The starting design was a 66-residue minibinder set against the KEOPS complex Cgi121-like subunit from Thermococci. Its two helices lay across a helical face of the target, and its C-terminal strand paired with the target's N-terminal strand.

Target sequence: MKIVRIERNEEEICIAKIHISDPESLLEILDETMQAVSVECWEEVAFATLLALRAFKNGRAKAKTVKGEILIRLAGTPQIRDAIAKVGARRGKNYLVAFGKGACEKLKDVIQKLKLDTVPISNCAEEELKKRFEEMALVEAK

Starting design: SEAQKEAEFAESSEAIKNRTLAIARETAPGSQLKEKLAEAKEAVKEINKLKNEIPSGKLGARILVE

Predicted complex (target, then binder):
């Protein structure tokens, strides 16, 4: 199982690529420190999570929760319903992200307990990643 | 190469700055334009700093195999 770990001060961001057969059942189990998203690259998820955490720290979040703000940033829109429609968890390949203290242990525990199928992590091409980062950053001004 | 990746990230950082300021300029109420542009400039600095923490090429990230 390949997991991407990003450490920030005393917090972690941990990302795995998974196959989801029933997204509604998975989303009901995830707490406020975890999110599942249907995007191509782990770097998108990492950046969106960093932006969401910053938005909450600075009082500039557009969603009510960090896990909701991740969707807004990934989708490039301040509208949560449009963000869910665009990048929300779907049947098939998704990323599962956990954030906060002990994030990687939480991620591993959920994957093991629910017996989620992990898949190889994907990178974006550099040009696509550049475009995605720009779109996610611009939400700040919208 | 690392030099090419750094140049591409610097170019992206400038694009984020220019586009964010353009949106703020377009959307700010006229009486608040100066204040909103200053806020956007500060936000851009922090956002670009966060972008640089993402390890394109795996600087600072670890891929754990278990």
């Amino acid at each position: 199982m390949k997991i991407v770990r990003i450490e920030r001060n005393e917090e972690e961001i941990c990302i795995a690529k998974i196959h989801i057969s029933d997204p509604e059942s998975l989303l009901e189990i995830l707490d406020e420190t975890m999110q599942a998203v249907s995007v191509e690259c782990w770097e998108e998820v990492a950046f969106a999570t960093l932006l969401a955490l910053r938005a909450f720290k600075n009082g500039r979040a557009k969603a009510k929760t960090v896990k909701g703000e991740i969707l807004i940033r990934l989708a490039g829109t301040p509208q949560i319903r449009d963000a869910i429609a665009k990048v929300g968890a779907r049947r098939g390949k998704n990323y599962l992200v956990a954030f906060g203290k002990g994030a990687c242990e939480k991620l591993k525990d959920v994957i093991q307990k629910l017996k989620l199928d992990t898949v190889p992590i994907s990178n974006c091409a550099e040009e696509e990643l550049k475009k995605r980062f720009e779109e996610m950053a611009l939400v700040e001004a919208k | 190469s690392e030099a090419q990746k750094e140049a591409e990230f610097a170019e992206s950082s400038e694009a984020i700055k220019n586009r964010t300021l353009a949106i703020a300029r377009e959307t700010a109420p006229g009486s608040q334009l100066k204040e909103k542009l200053a806020e956007a400039k500060e936000a851009v600095k922090e956002i670009n700093k966060l972008k640089n923490e993402i390890p394109s090429g795996k600087l600072g990230a670890r891929i754990l195999v278990e």

The binder's first helix ran along target residues E126 to A141. Its second laid I47, L50, K51 and I54 on a largely nonpolar patch that included the target's F47, L50, L51 and F133. In the strand, binder R62, L64 and E66 made backbone hydrogen bonds to target R5, I3 and M1. Every structure and binding effect described here was predicted by computation rather than measured.

## Trial 1: V65Y

V65Y ranked about level with the parent, the best design so far, and was not kept. Valine and tyrosine both rested against target K2 from this strand position, so the larger ring found no new partner.

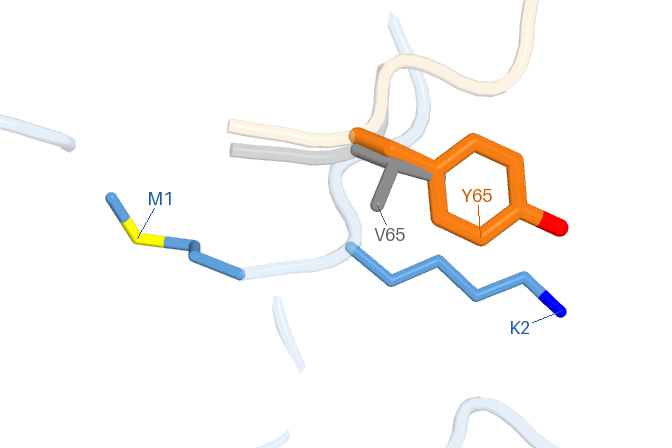
V65Y beside target M1 and K2, with the old side chain in gray, the new one in orange and target residues in blue. Only one of the repeated predictions is pictured each time, with dashes for its possible hydrogen bonds; the description keeps to bonds found in a majority of the models.

## Trial 2: K51A

K51A was computed to be unfavorable. This second-helix lysine had lain against target F47 and F133, and the variant could not be placed reliably. Lysine's long hydrocarbon stem probably covered the aromatic rings in a way that a methyl group could not.

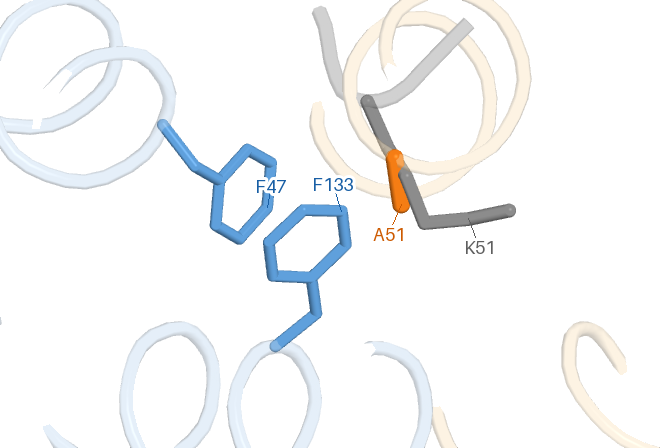
K51A with target F47 and F133.

## Trial 3: E53R+E66R

The pair E53R+E66R ranked worse. In the parent, second-helix E53 grazed target R8, and terminal E66 formed a salt bridge with target K108. The variant's placement was uncertain. Arginines near these positive groups may have been repelled, but neither mutation was tested alone.

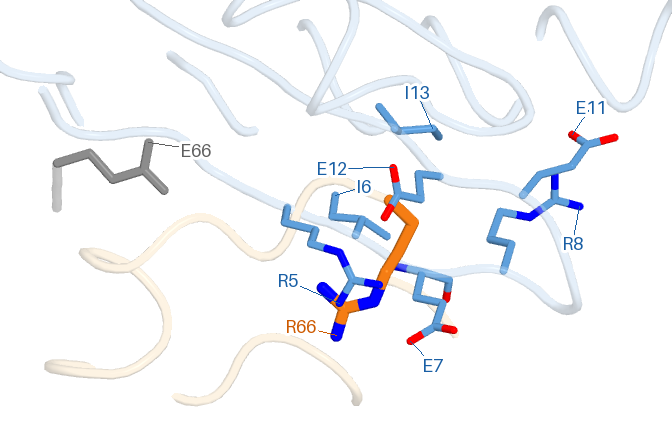
E66R, with the variant laid onto the parent's pose, near target R5, I6, E7 and R8.

## Trial 4: K51N

K51N ranked worse than the parent and gave no dependable binding geometry. Asparagine is polar, like lysine's tip, but shares alanine's short reach. Both results suggest that this position needed length to cover target F47 and F133.

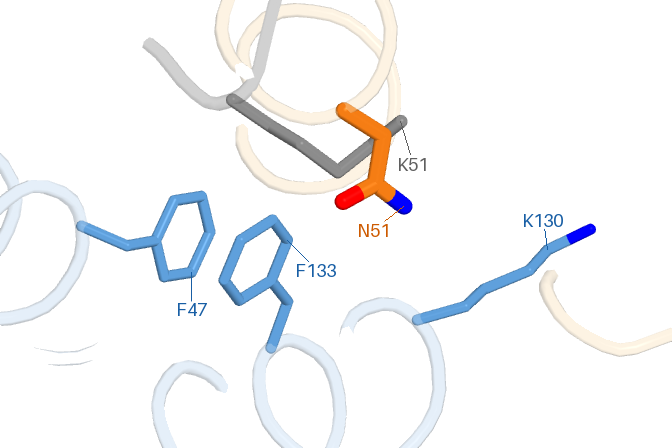
K51N with target F47, K130 and F133.

## Trial 5: T20I+L50I

T20I+L50I ranked far better and became the parent. On the first helix, T20 had only brushed target L138 and A141, whereas I20 packed against both. On the second, I50 kept leucine's contact with target L50 and also reached target R8 and F47. Fuller nonpolar packing plausibly outweighed a lost salt bridge between binder E11 and target K130, though the share due to each mutation is unknown.

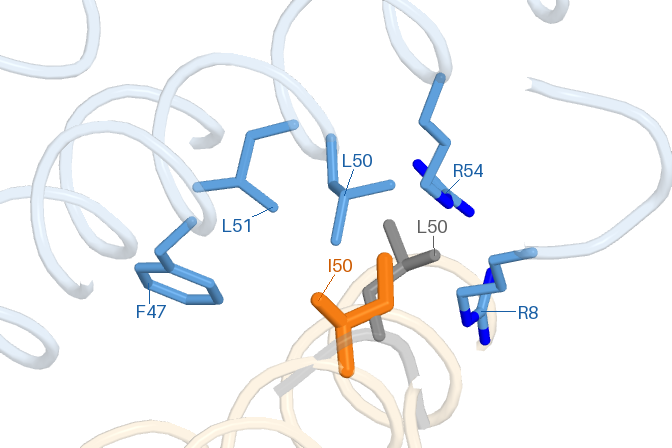
L50I among target R8, F47, L50, L51 and R54.

## Trial 6: R19V

R19V was computed to be strongly unfavorable. From the first helix, arginine had lain along target E134 and L138 while forming a salt bridge with E134. Valine offers neither that reach nor that charge, which may be why no convincing complex emerged.

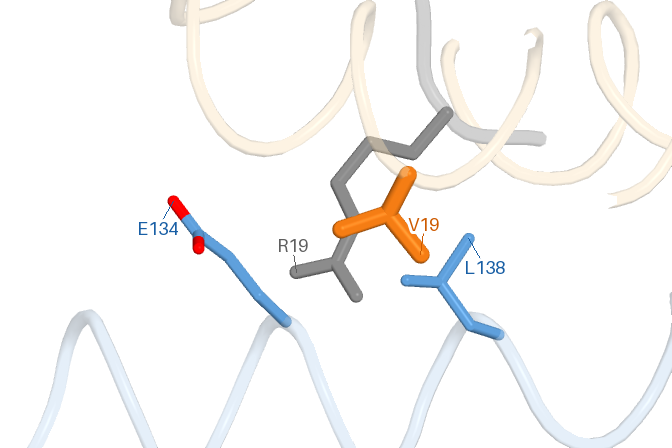
R19V with target E134 and L138.

## Trial 7: I47R

With I47R, the design ranked far worse. This second-helix isoleucine had nestled among target F47, L51, A137 and E140, and the variant had no well-defined placement. A long, charged side chain was probably hard to accommodate in this mostly nonpolar site, even with a glutamate nearby.

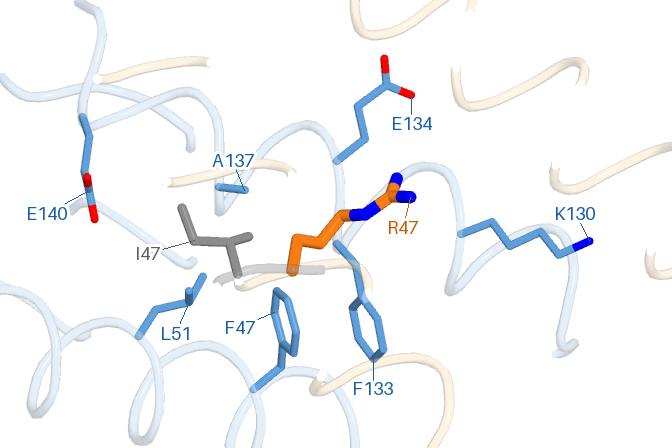
I47R among target F47, L51, F133, A137 and E140.

## Trial 8: F9R

F9R was computed to be strongly favorable and was carried forward. Although F9 on the first helix had touched target F133 in the starting design, it had no steady partner in the parent. Arginine met target E126 in a salt bridge, apparently turning an idle position into a useful one. Elsewhere, binder L59 gained contact with target I6, and binder I54 lost contact with target W42.

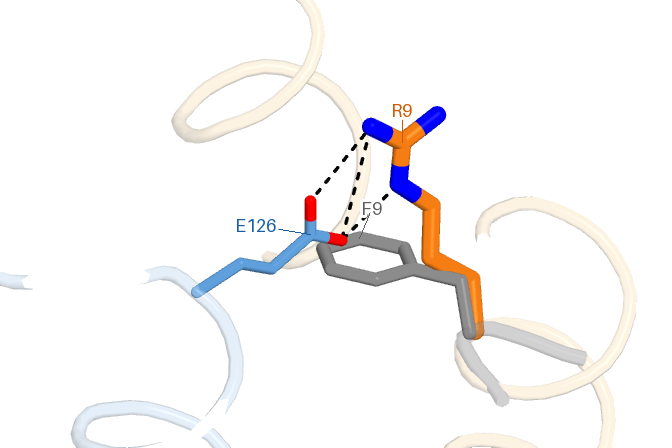
F9R with target E126.

## Trial 9: P55L

P55L ranked better, and the variant became the parent. At the end of the second helix, proline had touched only target E126, while leucine also reached L129 and F133. The likely benefit was a wider nonpolar contact, perhaps with a more regular helix. Among the accompanying shifts, binder E8 gained a salt bridge with target K130, and binder E46 lost one with target R54.

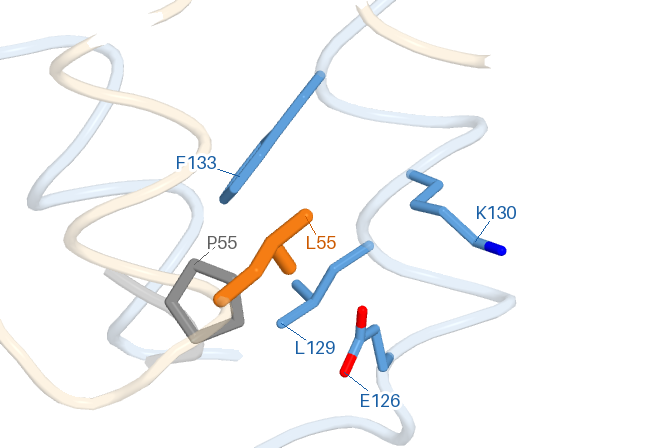
P55L with target E126, L129, K130 and F133.

## Trial 10: E66Q

E66Q left the ranking essentially unchanged, and the parent stayed. Glutamine kept the backbone hydrogen bond to target M1 but gave up the salt bridge with target K108. That charge pair therefore seemed dispensable, at least in this parent.

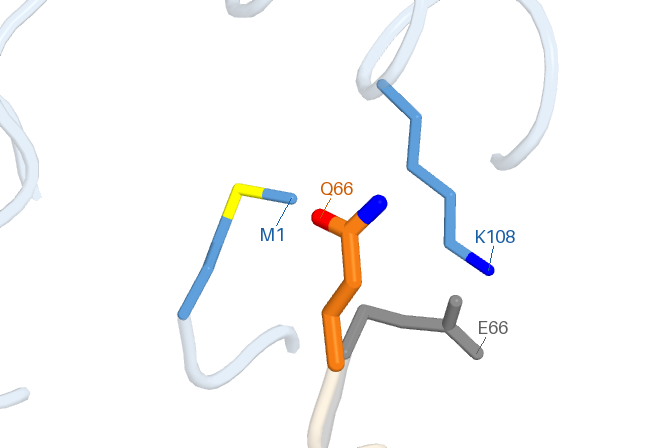
E66Q with target M1 and K108.

## Trial 11: I54Y+I63F

Together, I54Y+I63F ranked far worse. Binder I54 had fitted among target E43, A46, F47 and F133, while I63 on the strand leaned on target K2. The variant could not be positioned with confidence. Crowding by tyrosine at the more enclosed site is a reasonable guess, but the phenylalanine may also have contributed.

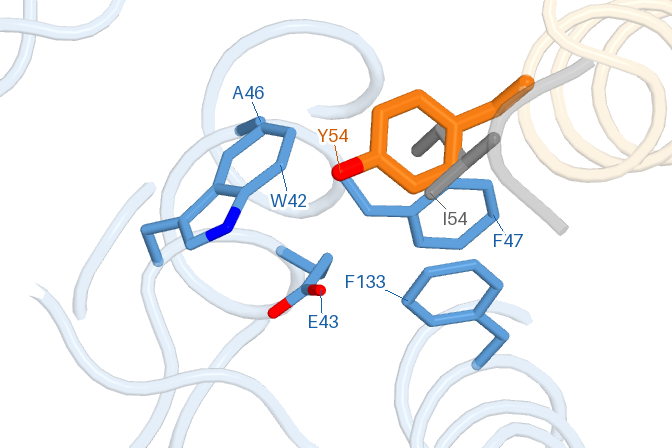
I54Y among target W42, E43, A46, F47 and F133.

## Trial 12: L64E

L64E was computed to be roughly neutral and was not retained. Glutamate preserved the backbone hydrogen bond to target I3 and the contact with target R5, and also packed against I3. Strand pairing runs through the backbone, which may explain the tolerance for such different chemistry.

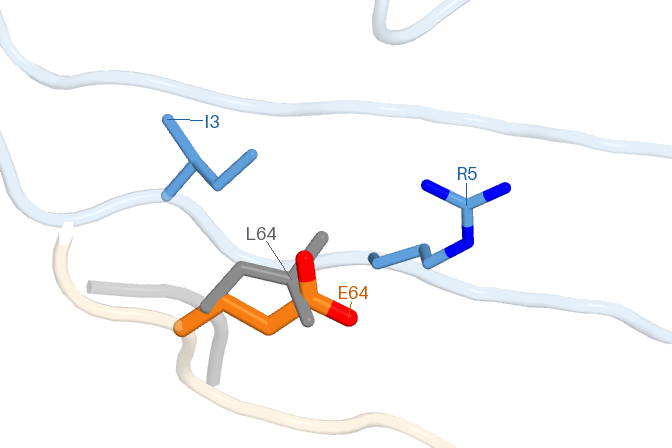
L64E with target I3 and R5.

## Trial 13: K49Y+R62M

K49Y+R62M ranked about the same, leaving the parent in place. The mutations removed positive charges near target R8 and R5, respectively. Y49 on the second helix hardly reached R8, while M62 on the strand settled against target V4 and I121. The backbone hydrogen bond to target R5 passed from binder position 62 to A61, and the binder's loop traded contacts, so gains and losses may have cancelled.

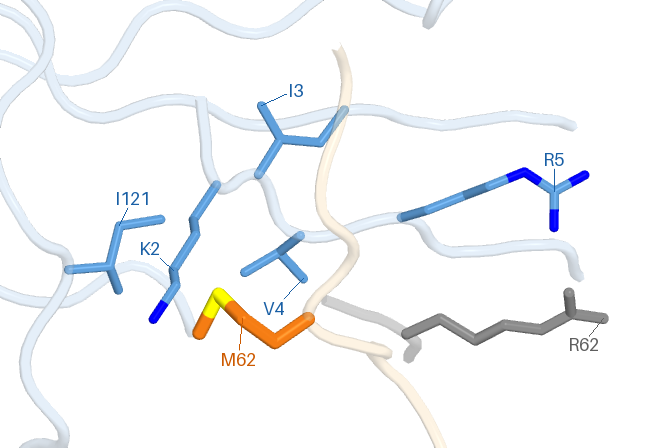
R62M with target K2, I3, V4, R5 and I121.

## Trial 14: A43R

The computed effect of A43R was unfavorable. Alanine on the second helix had sat against target E140. Arginine formed a salt bridge with that residue but also came close to the positive target R60, which lost its salt bridge with binder E39. Binder I20 and I47 each lost some packing too. The new charge pair apparently did not repay the disturbance.

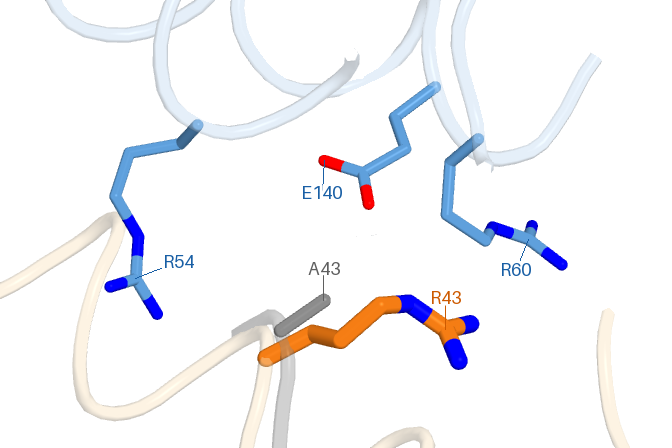
A43R with target R54, R60 and E140.

## Trial 15: E42Q

E42Q made no appreciable difference to the ranking and was set aside. This second-helix glutamate had only skimmed target R54, and glutamine had no consistent partner. Nearby, binder E46 gained polar contacts with target R54 and N58, without evident benefit.

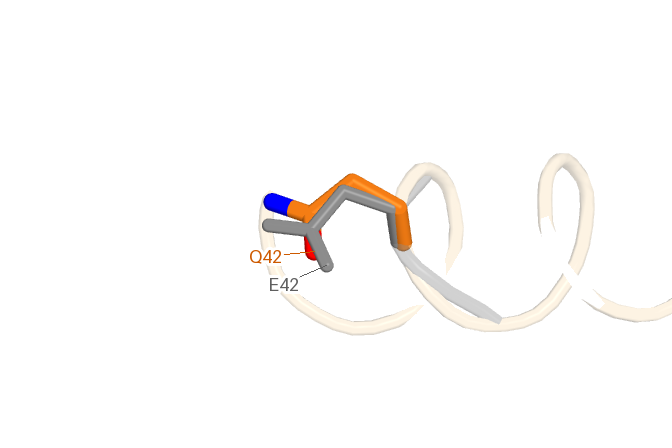
E42Q, with no target residue close enough to be drawn.

## Trial 16: I23M

I23M ranked on a par with the parent and was not adopted. From the first helix, methionine kept the contact with target A141 and extended to K142, while binder S12 and I20 lost contact with target K130 and A137, respectively. The extra reach seemed to bring no net gain.

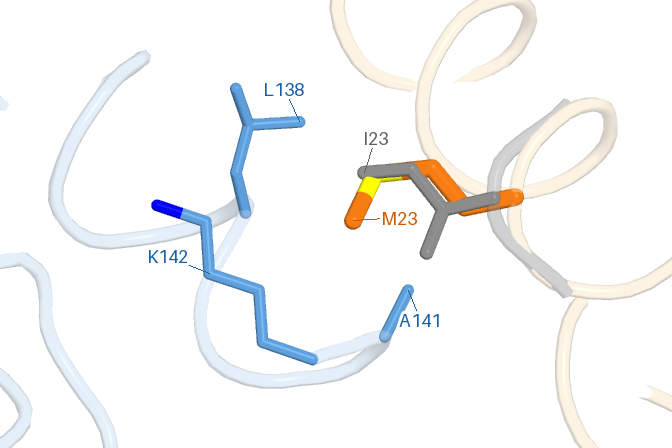
I23M with target L138, A141 and K142.

## What the target wants

The best design came from trial 9. It carried F9R+T20I+L50I+P55L, ranked far better than the start and had a confidently predicted interface.

Final design: SEAQKEAERAESSEAIKNRILAIARETAPGSQLKEKLAEAKEAVKEINKIKNEILSGKLGARILVE

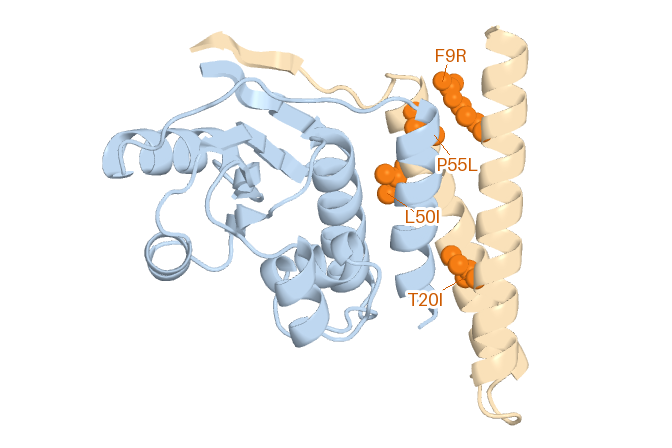
The final complex, with the target in pale blue, the binder in pale orange and side chains that differ from the start as orange spheres.

The predictions favor a binder that covers the target's nonpolar face with aliphatic side chains. On the second helix, these are I47, I54, L55 and the long stem of K51, gathered around target F47 and F133. Isoleucines at binder positions 20 and 50, favored as a pair, add packing against target L138, A141 and F47. On the first helix, the predictions favor arginines at 9 and 19 to meet target E126 and E134.

The binder's strand pairs through its backbone and tolerated the single mutations tried at 64, 65 and 66, as did the helices at 23 and 42. The predictions argue against short side chains at binder positions 19 and 51 and against arginine at 43 or 47. They also disfavor aromatic rings placed together at 54 and 63, and arginines placed together at 53 and 66.